Client: The target is a DUF465 domain-containing protein from Desulfovibrionaceae. Its largely helical site sets acidic and basic side chains right beside hydrophobic ones. How does a nanobody cover the greasy parts without stripping water from charges that then have no partner?

Target sequence: MLDWFKTKFHEHRERRRIARELEPESFRVLARELRDLAVIAQRLWPRQHKFYAKIKRIQAEMEQLDKLASKPEFRRLSPEKRMQLRQSLIQSRDQLIETVQTAPSPTSMLQ

Starting nanobody: EVQLVESGGGVVQPGRSLRLSCAASGFNIRDDSMHWVRQAPGKGLEWIGNIFYTGSTTYNPSLKSLVTISRDDSTNTLYLQMNSLRAEDTAIYYCARVYRPGGGGRPEAYWGKGTLVTVSS

Predicted complex (target, then binder):
């Protein structure tokens, strides 16, 4: 009985958290975080490496997303589509972090 | 002139805690994302985490339970708290700034010279 109320309270808090995460500003912040992480990551990969080009493309795509999320049209995306986009961005961030951890060649500027 | 100066490194016994500092000058750290990166002997760079201009932090998942990043805007100083130190945490620790120029200019990274942490019995 008391545990049922605690469960309902946690479910309510979780739904409110998800709603805040679907606000356009949340996507702008995530895009900027990904872009800044990409700047750090490009220092870890040689310019000739295939991941360098991918990192630069992620940087450019996140700058575009930042602009698009600032427009009123962004709110016309359904909550489901915005959640799918957010999950894709989180996955891209996790992959970028993994790329930073597994860089095959250290930058010579730091050695 | 932009400068980042790390300090607080040294020799520490396993299991102990250590707090590193990064004193910034020439810019306000609250305006940019600030990062910690480390490099163990003979290894590549390992990203530890960041603190974003909103105050939000993101961490390397493998280190998340062991580290905390914070900043003090009034002293323009970035901190890295490390707990339960192990021999594999021996590394040079760097702070880094990612500068976002206004008007869509190209972002740039600035690095400090690093501070050495040696975890040894």
């Amino acid at each position: 009985m008391l545990d049922w109320f605690k469960t309902k309270f946690h479910e309510h808090r979780e739904r409110r958290r998800i709603a805040r995460e679907l606000e356009p500003e949340s996507f702008r912040v995530l895009a900027r975080e990904l872009r800044d992480l990409a700047v750090i990551a490009q220092r870890l990969w040689p310019r000739q490496h295939k991941f360098y080009a991918k990192i630069k493309r992620i940087q450019a795509e996140m700058e575009q997303l930042d602009k698009l999320a600032s427009k009123p049209e962004f709110r016309r995306l359904s909550p489901e589509k915005r959640m799918q986009l957010r999950q894709s961005l989180i996955q891209s961030r996790d992959q970028l972090i993994e790329t930073v951890q597994t860089a095959p060649s250290p930058t010579s500027m730091l050695q | 002139e932009v400068q980042l100066v790390e300090s607080g490194g040294g020799v520490v016994q396993p299991g102990r805690s250590l707090r590193l500092s990064c004193a910034a000058s020439g810019f306000n750290i609250r305006d940019d994302s600030m990062h910690w990166v480390r490099q163990a002997p003979g290894k590549g760079l390992e990203w530890i985490g960041n603190i974003f201009y909103t105050g939000s932090t993101t961490y390397n998942p493998s280190l998340k339970s062991l580290v905390t990043i914070s900043r003090d805007d009034s002293t323009n100083t970035l901190y890295l708290q490390m707990n339960s130190l192990r021999a594999e945490d021996t590394a040079i620790y760097y702070c880094a700034r990612v500068y976002r120029p206004g008007g869509g200019g190209r972002p740039e990274a600035y690095w400090g010279k690093g501070t050495l942490v040696t975890v040894s019995s």

Consultant: All the structures and binding effects here are computed predictions, not measurements. Numbering runs sequentially along each chain rather than by an antibody scheme. In the starting design, the binder's Ser33 and Arg100 give the target's Asp36 a hydrogen bond and a salt bridge. Binder residues His35, Val98 and Trp111 cover the target's Ile40, while framework residues Leu45 and Trp47 meet further hydrophobic surface. Each variant is compared with the working design, meaning the best so far.

Client: The binder's Arg106, in CDR3, sits near the target's Lys56, another positive charge. What does Arg106→Ala do?

Consultant: It ranks worse, and no reliable bound pose emerges. Removing a repulsion should help in principle, so this contact does not explain the result.

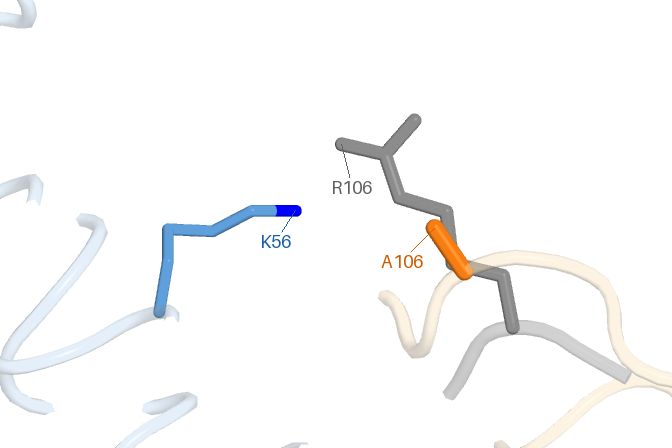
Arg106→Ala near target Lys56, with the old side chain in gray, the new one in orange and the target in blue. These views use one predicted model apiece and draw its polar contacts as dashes; some don't hold up in repeat predictions, and the text doesn't count them.

Client: Phe52, in CDR2, lies against the target's Val29, Arg32, Glu33 and Asp36. How does Phe52→Lys fare?

Consultant: It is expected to be a far weaker binder, and its placement is uncertain. Lysine could pair with the nearby acids, but a flexible charged chain probably cannot replace a flat ring resting on the helix.

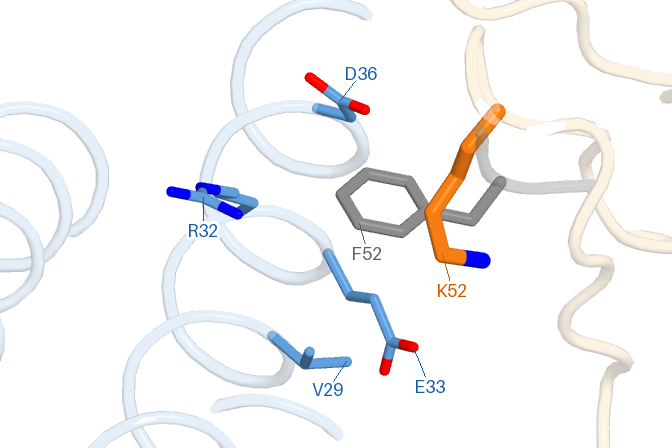
Phe52→Lys with target Val29, Arg32, Glu33 and Asp36.

Client: Ser56, also in CDR2, only grazes the target's Glu33. What about Ser56→Tyr?

Consultant: That is predicted to diminish binding. There is no trustworthy pose to inspect, though a bulky ring may be hard to accommodate at this edge of the interface.

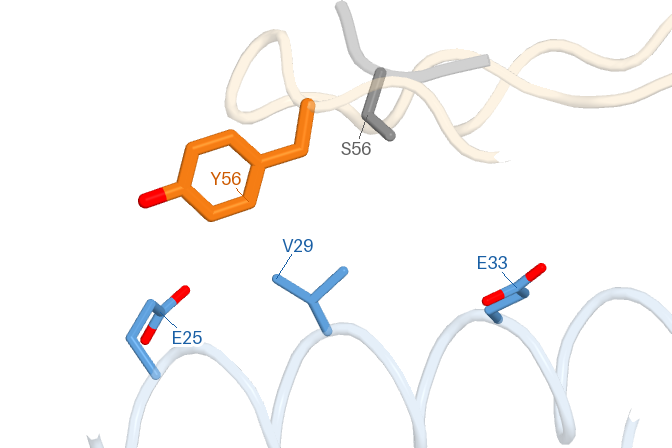
Ser56→Tyr with target Glu25, Val29 and Glu33.

Client: And Phe52→Asp, where the ring touches the target's Arg32 as well as Glu33 and Asp36?

Consultant: It ranks far worse, with no dependable pose. The likely cost is the lost ring surface, perhaps compounded by placing an acid beside the target's acids.

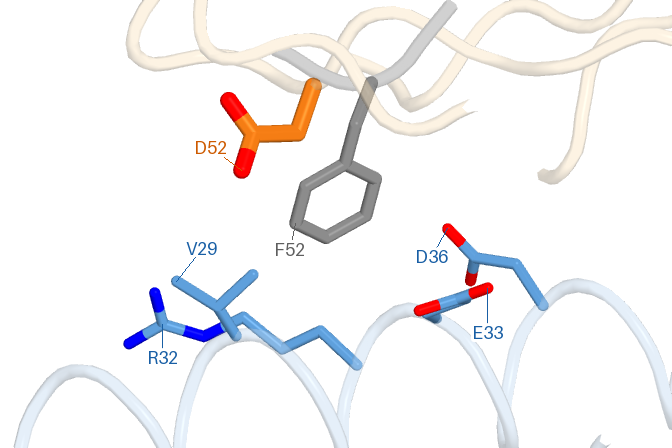
Phe52→Asp with target Val29, Arg32, Glu33 and Asp36.

Client: Val98, in CDR3, nestles against the target's Asp36, Val39 and Ile40. What happens with Val98→His?

Consultant: The change is expected to reduce affinity sharply, and the new contacts cannot be assigned. A larger, more polar side chain plausibly fits poorly where compact valine meets hydrophobic neighbours.

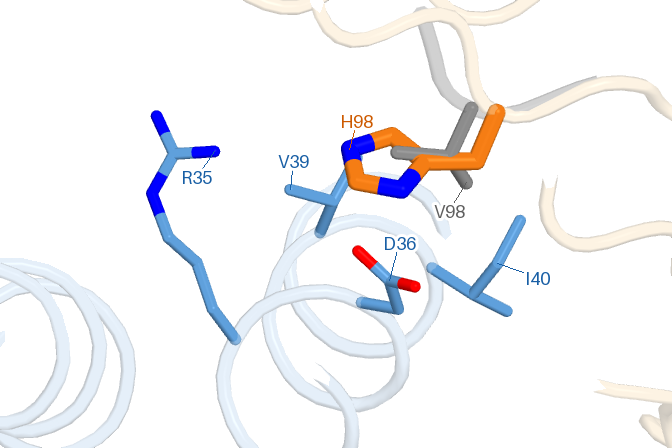
Val98→His with target Arg35, Asp36, Val39 and Ile40.

Client: Phe52→Trp puts a different aromatic ring on the target's stretch from Val29 to Asp36. How does that compare?

Consultant: It ranks far worse and yields no convincing complex. Being aromatic is apparently not enough, so the size and shape of the ring probably matter.

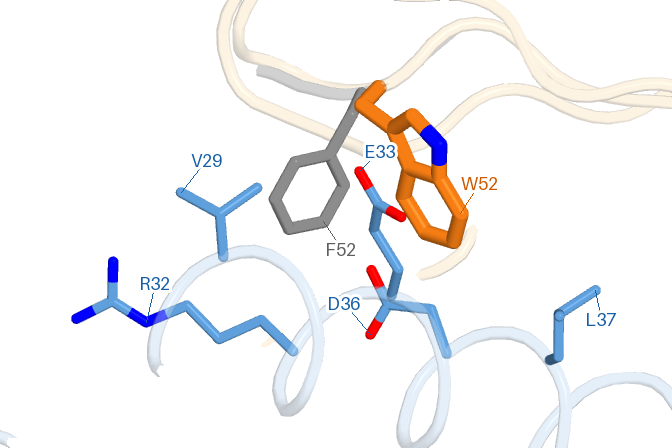
Phe52→Trp with target Val29, Arg32, Glu33, Asp36 and Leu37.

Client: Thr57, in CDR2, has no lasting contact with the target. What does Thr57→Ile do?

Consultant: The modelled interface improves, and Ile57 enters the working design. It makes no consistent contact either, but the binder's Pro61 now rests against the target's Gln101. Isoleucine keeps threonine's branching while replacing the hydroxyl with hydrocarbon, which might settle this part of the nanobody. Any such effect would be indirect.

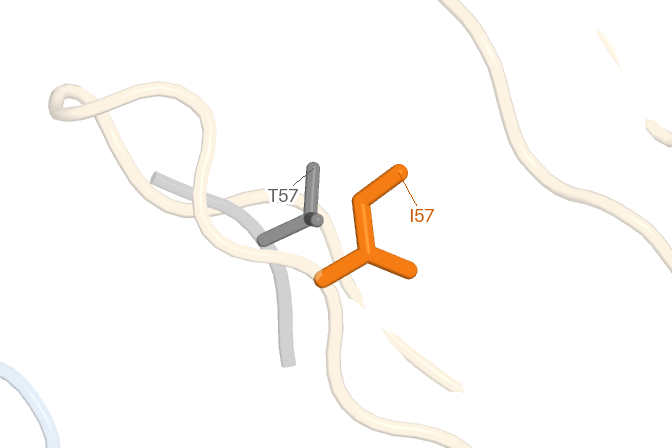
Thr57→Ile, with no target residue close enough to be drawn.

Client: Its neighbour Thr58 brushes the target's Ile97. How about Thr58→Leu?

Consultant: This variant is expected to be a weaker binder. Leucine does reach the target's Arg93 and Ile97, but the binder's Ser33 loses its hydrogen bond to Asp36. The added packing may shift the binder at the expense of a more useful polar contact.

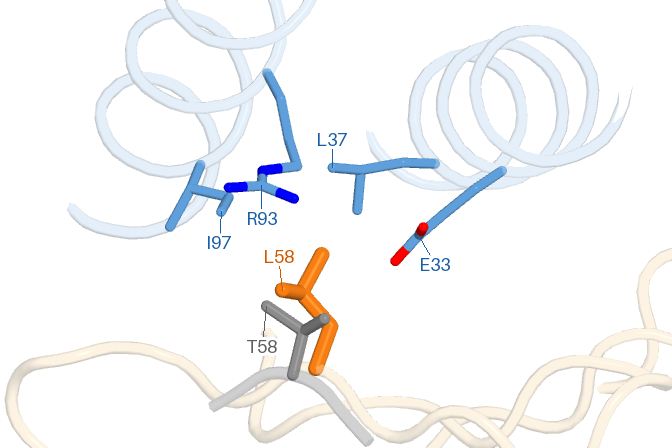
Thr58→Leu with target Glu33, Leu37, Arg93 and Ile97.

Client: Tyr53, in CDR2, lies along the target's Arg32 and hydrogen-bonds to it. What follows from Tyr53→Thr?

Consultant: The modelled interface deteriorates. Threonine seems too short to reach Arg32. The binder's Ser33 also loses its bond to Asp36, and its Thr54 leaves the target's Val29. A new contact between binder Trp47 and target Ile40 apparently does not compensate.

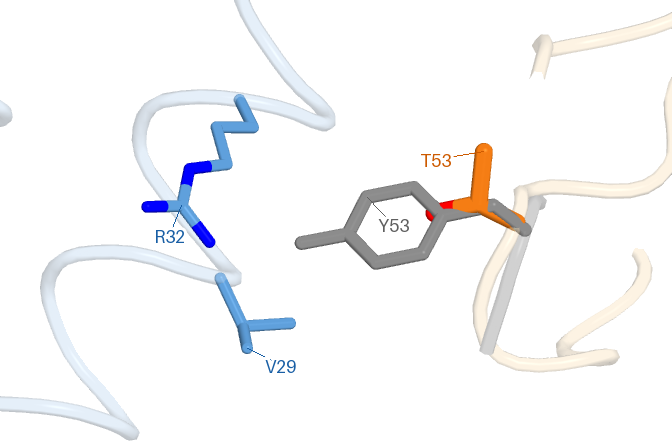
Tyr53→Thr with target Val29 and Arg32.

Client: What if the ring lying over the target's Val29, Arg32, Glu33 and Asp36 becomes aliphatic, through Phe52→Leu?

Consultant: That is predicted to diminish binding greatly, leaving the pose in doubt. Leucine is hydrophobic, but its branched end probably cannot reproduce a broad, flat face.

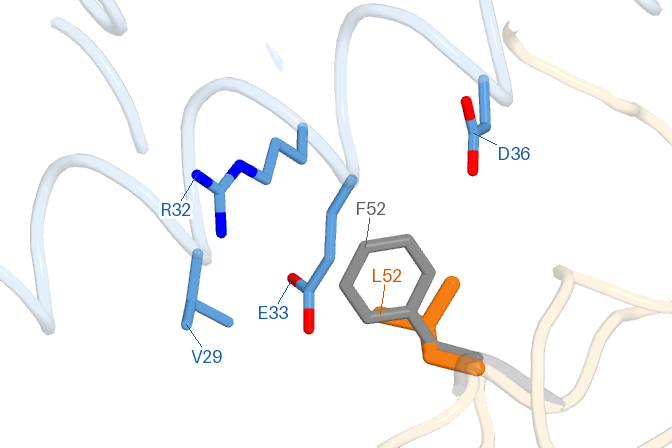
Phe52→Leu, with the variant laid onto the earlier design's pose, beside target Val29, Arg32, Glu33 and Asp36.

Client: Ser33, in CDR1, touches the target's Asp36 and hydrogen-bonds to it. How does Ser33→Asn rank?

Consultant: It ranks far worse, and the binder cannot be placed with confidence. Asparagine can also donate hydrogen bonds, which suggests that this spot depends on serine's small size and short reach.

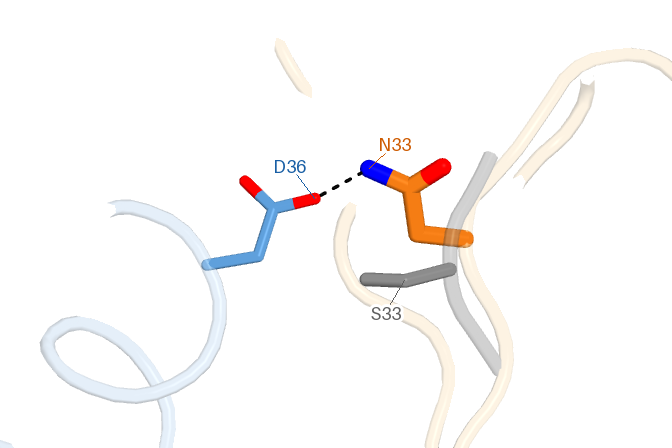
Ser33→Asn with target Asp36.

Client: Phe52→Met offers a flexible side chain to the helical patch under the ring, from Val29 to Asp36. What is the prediction?

Consultant: It is expected to be a much weaker binder. Methionine keeps contact with the target's Arg32 and Glu33 but not Val29 or Asp36, and the binder's Pro61 comes away from Gln101. The thinner chain appears to cover only part of the patch.

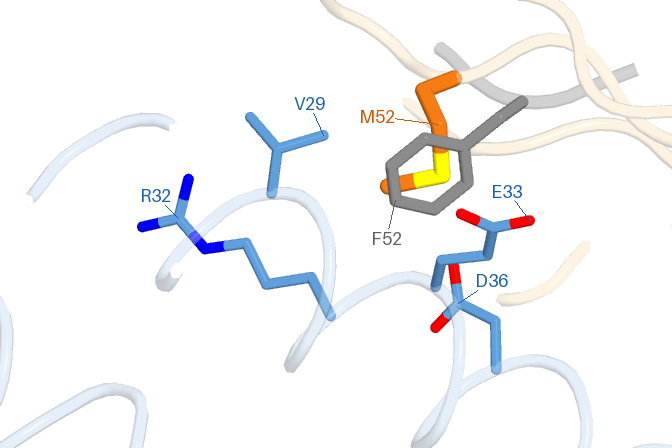
Phe52→Met with target Val29, Arg32, Glu33 and Asp36.

Client: And Phe52→Asn, which puts a neutral amide among those same, mostly charged, target residues?

Consultant: It is expected to reduce affinity steeply, and no clear pose results. Charged residues also have hydrocarbon segments, and covering those with a ring may matter more here than offering hydrogen bonds.

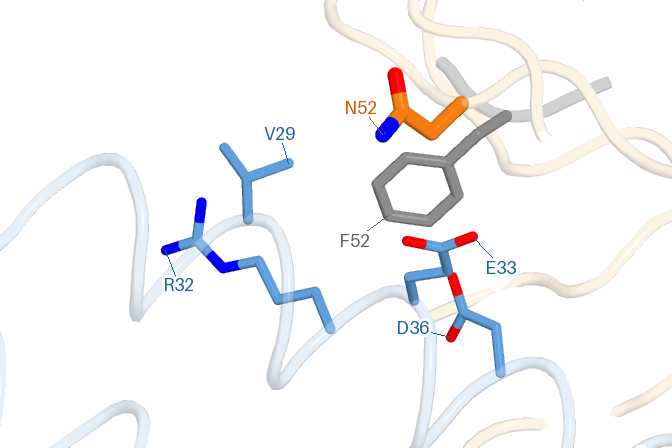
Phe52→Asn with target Val29, Arg32, Glu33 and Asp36.

Client: Tyr59, in CDR2, makes only glancing contact with the target's Ile97. What about Tyr59→Arg?

Consultant: It ranks about the same, so the working design keeps tyrosine. Arginine finds no regular partner, and binder Pro61 loses its contact with target Gln101. The position seems peripheral, and the result cautions against crediting that contact for the gain from Ile57.

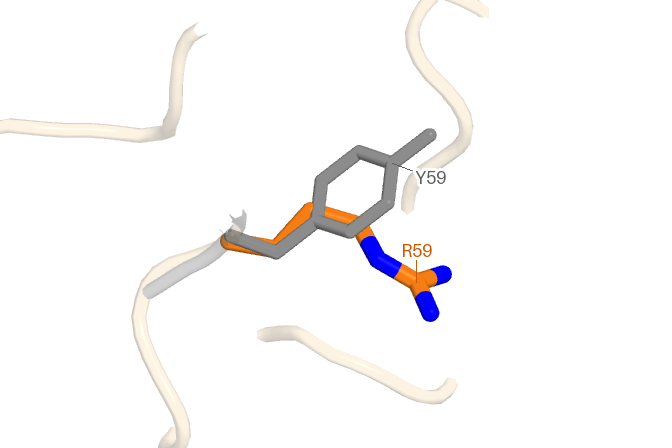
Tyr59→Arg, with no target residue near enough to be drawn.

Client: Gly105, in CDR3, has no persistent contact with the target. What does Gly105→Thr do?

Consultant: It is predicted to boost binding, and Thr105 joins Ile57 in the working design. Its backbone hydrogen-bonds to the target's Arg35. Threonine is less flexible than glycine, so it may hold the loop in a shape suited to that bond.

Other contacts shift too. The binder's His35 meets Leu37, its Leu45 meets Arg43, and its Thr54 trades packing against Val29 for a hydrogen bond to Glu33. Meanwhile binder Tyr53 loses its hydrogen bond to Arg32, and binder Arg100 stops leaning on Arg35. The benefit may therefore be spread across the interface.

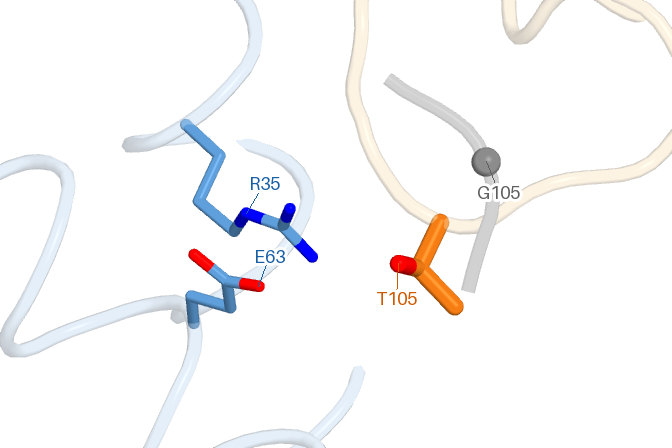
Gly105→Thr, with the old binder laid onto the new pose, beside target Arg35 and Glu63.

Client: In this working design, the binder's Arg106 just skims the target's Arg35. How does Arg106→Ala fare here?

Consultant: It ranks worse. Alanine has only a faint contact with the target's Gln59. The binder's Phe52 regains Val29 and Arg32, and its Tyr53 bonds to Arg32 again, but the recently gained contacts with the target's Leu37, Arg43 and Glu33 disappear. Since alanine costs something in both settings, arginine may help shape the loop, although its direct contacts do not show how.

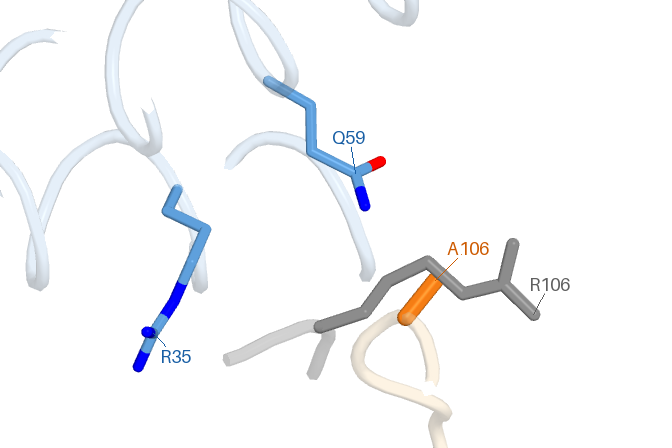
Arg106→Ala with target Arg35 and Gln59.

Client: Gly102, also in CDR3, has no regular partner on the target. What about Gly102→Pro?

Consultant: The modelled interface deteriorates badly. Proline finds no partner either. The binder's Leu45 loses Arg43 and its Thr54 loses the bond to Glu33, while its Tyr53 bonds to Arg32 and its Arg100 moves away from Arg32 and against Arg35. Those mixed shifts hardly explain so large an effect. Proline may forbid a backbone shape that glycine allows.

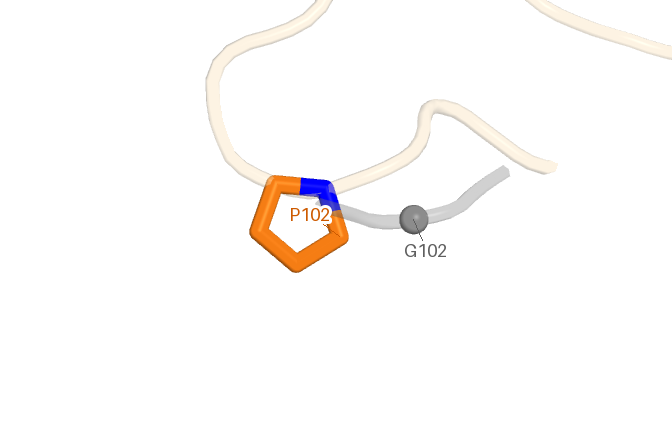
Gly102→Pro, with the old binder laid onto the new pose and no target residue close enough to be drawn.

Client: Which design comes out best overall?

Consultant: The one carrying Thr57→Ile and Gly105→Thr. It ranks far better than the start, though its interface is predicted with only moderate confidence.

Final nanobody: EVQLVESGGGVVQPGRSLRLSCAASGFNIRDDSMHWVRQAPGKGLEWIGNIFYTGSITYNPSLKSLVTISRDDSTNTLYLQMNSLRAEDTAIYYCARVYRPGGGTRPEAYWGKGTLVTVSS

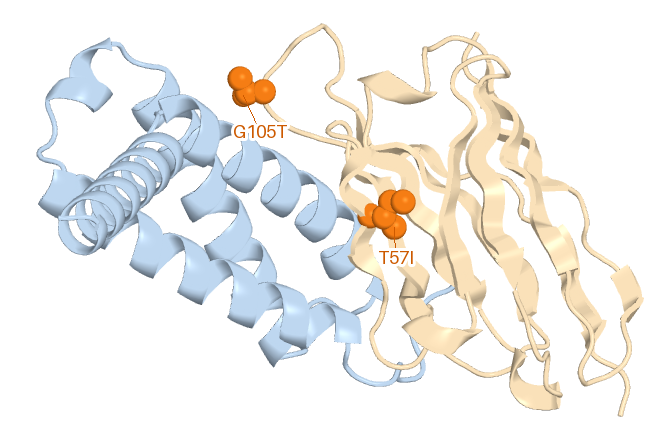
The whole final complex, with the target in pale blue, the binder in pale orange and the Ile57 and Thr105 side chains as orange spheres.

Client: So what does this target want from a binder?

Consultant: The predictions favor polar partners for the target's acids, with closely fitted nonpolar cover beside them. The target's Asp36 takes a small hydroxyl from Ser33 and a positive charge from Arg100, and its Glu33 takes a hydrogen bond from Thr54. Compact Val98 suits the target's Val39 and Ile40, and the ring of Tyr53 suits its Arg32. Binder position 52 strongly prefers phenylalanine over every replacement tried, even though its only steady contact in the final model is Glu33. The binder's His35, Leu45, Trp47, Tyr94 and Trp111 together cover the target's Leu37, Ile40, Val100 and Leu110, but like Arg100 and Thr54 they are untested by any variant.

The predicted gains come from branched side chains at binder positions 57 and 105, which start without firm contacts and may act through the binder's shape. The models argue against enlarging the binder's Ser33, Ser56, Thr58 or Val98 in the ways tried, shortening Tyr53, putting proline at 102, or removing Arg106 merely because a like charge is near.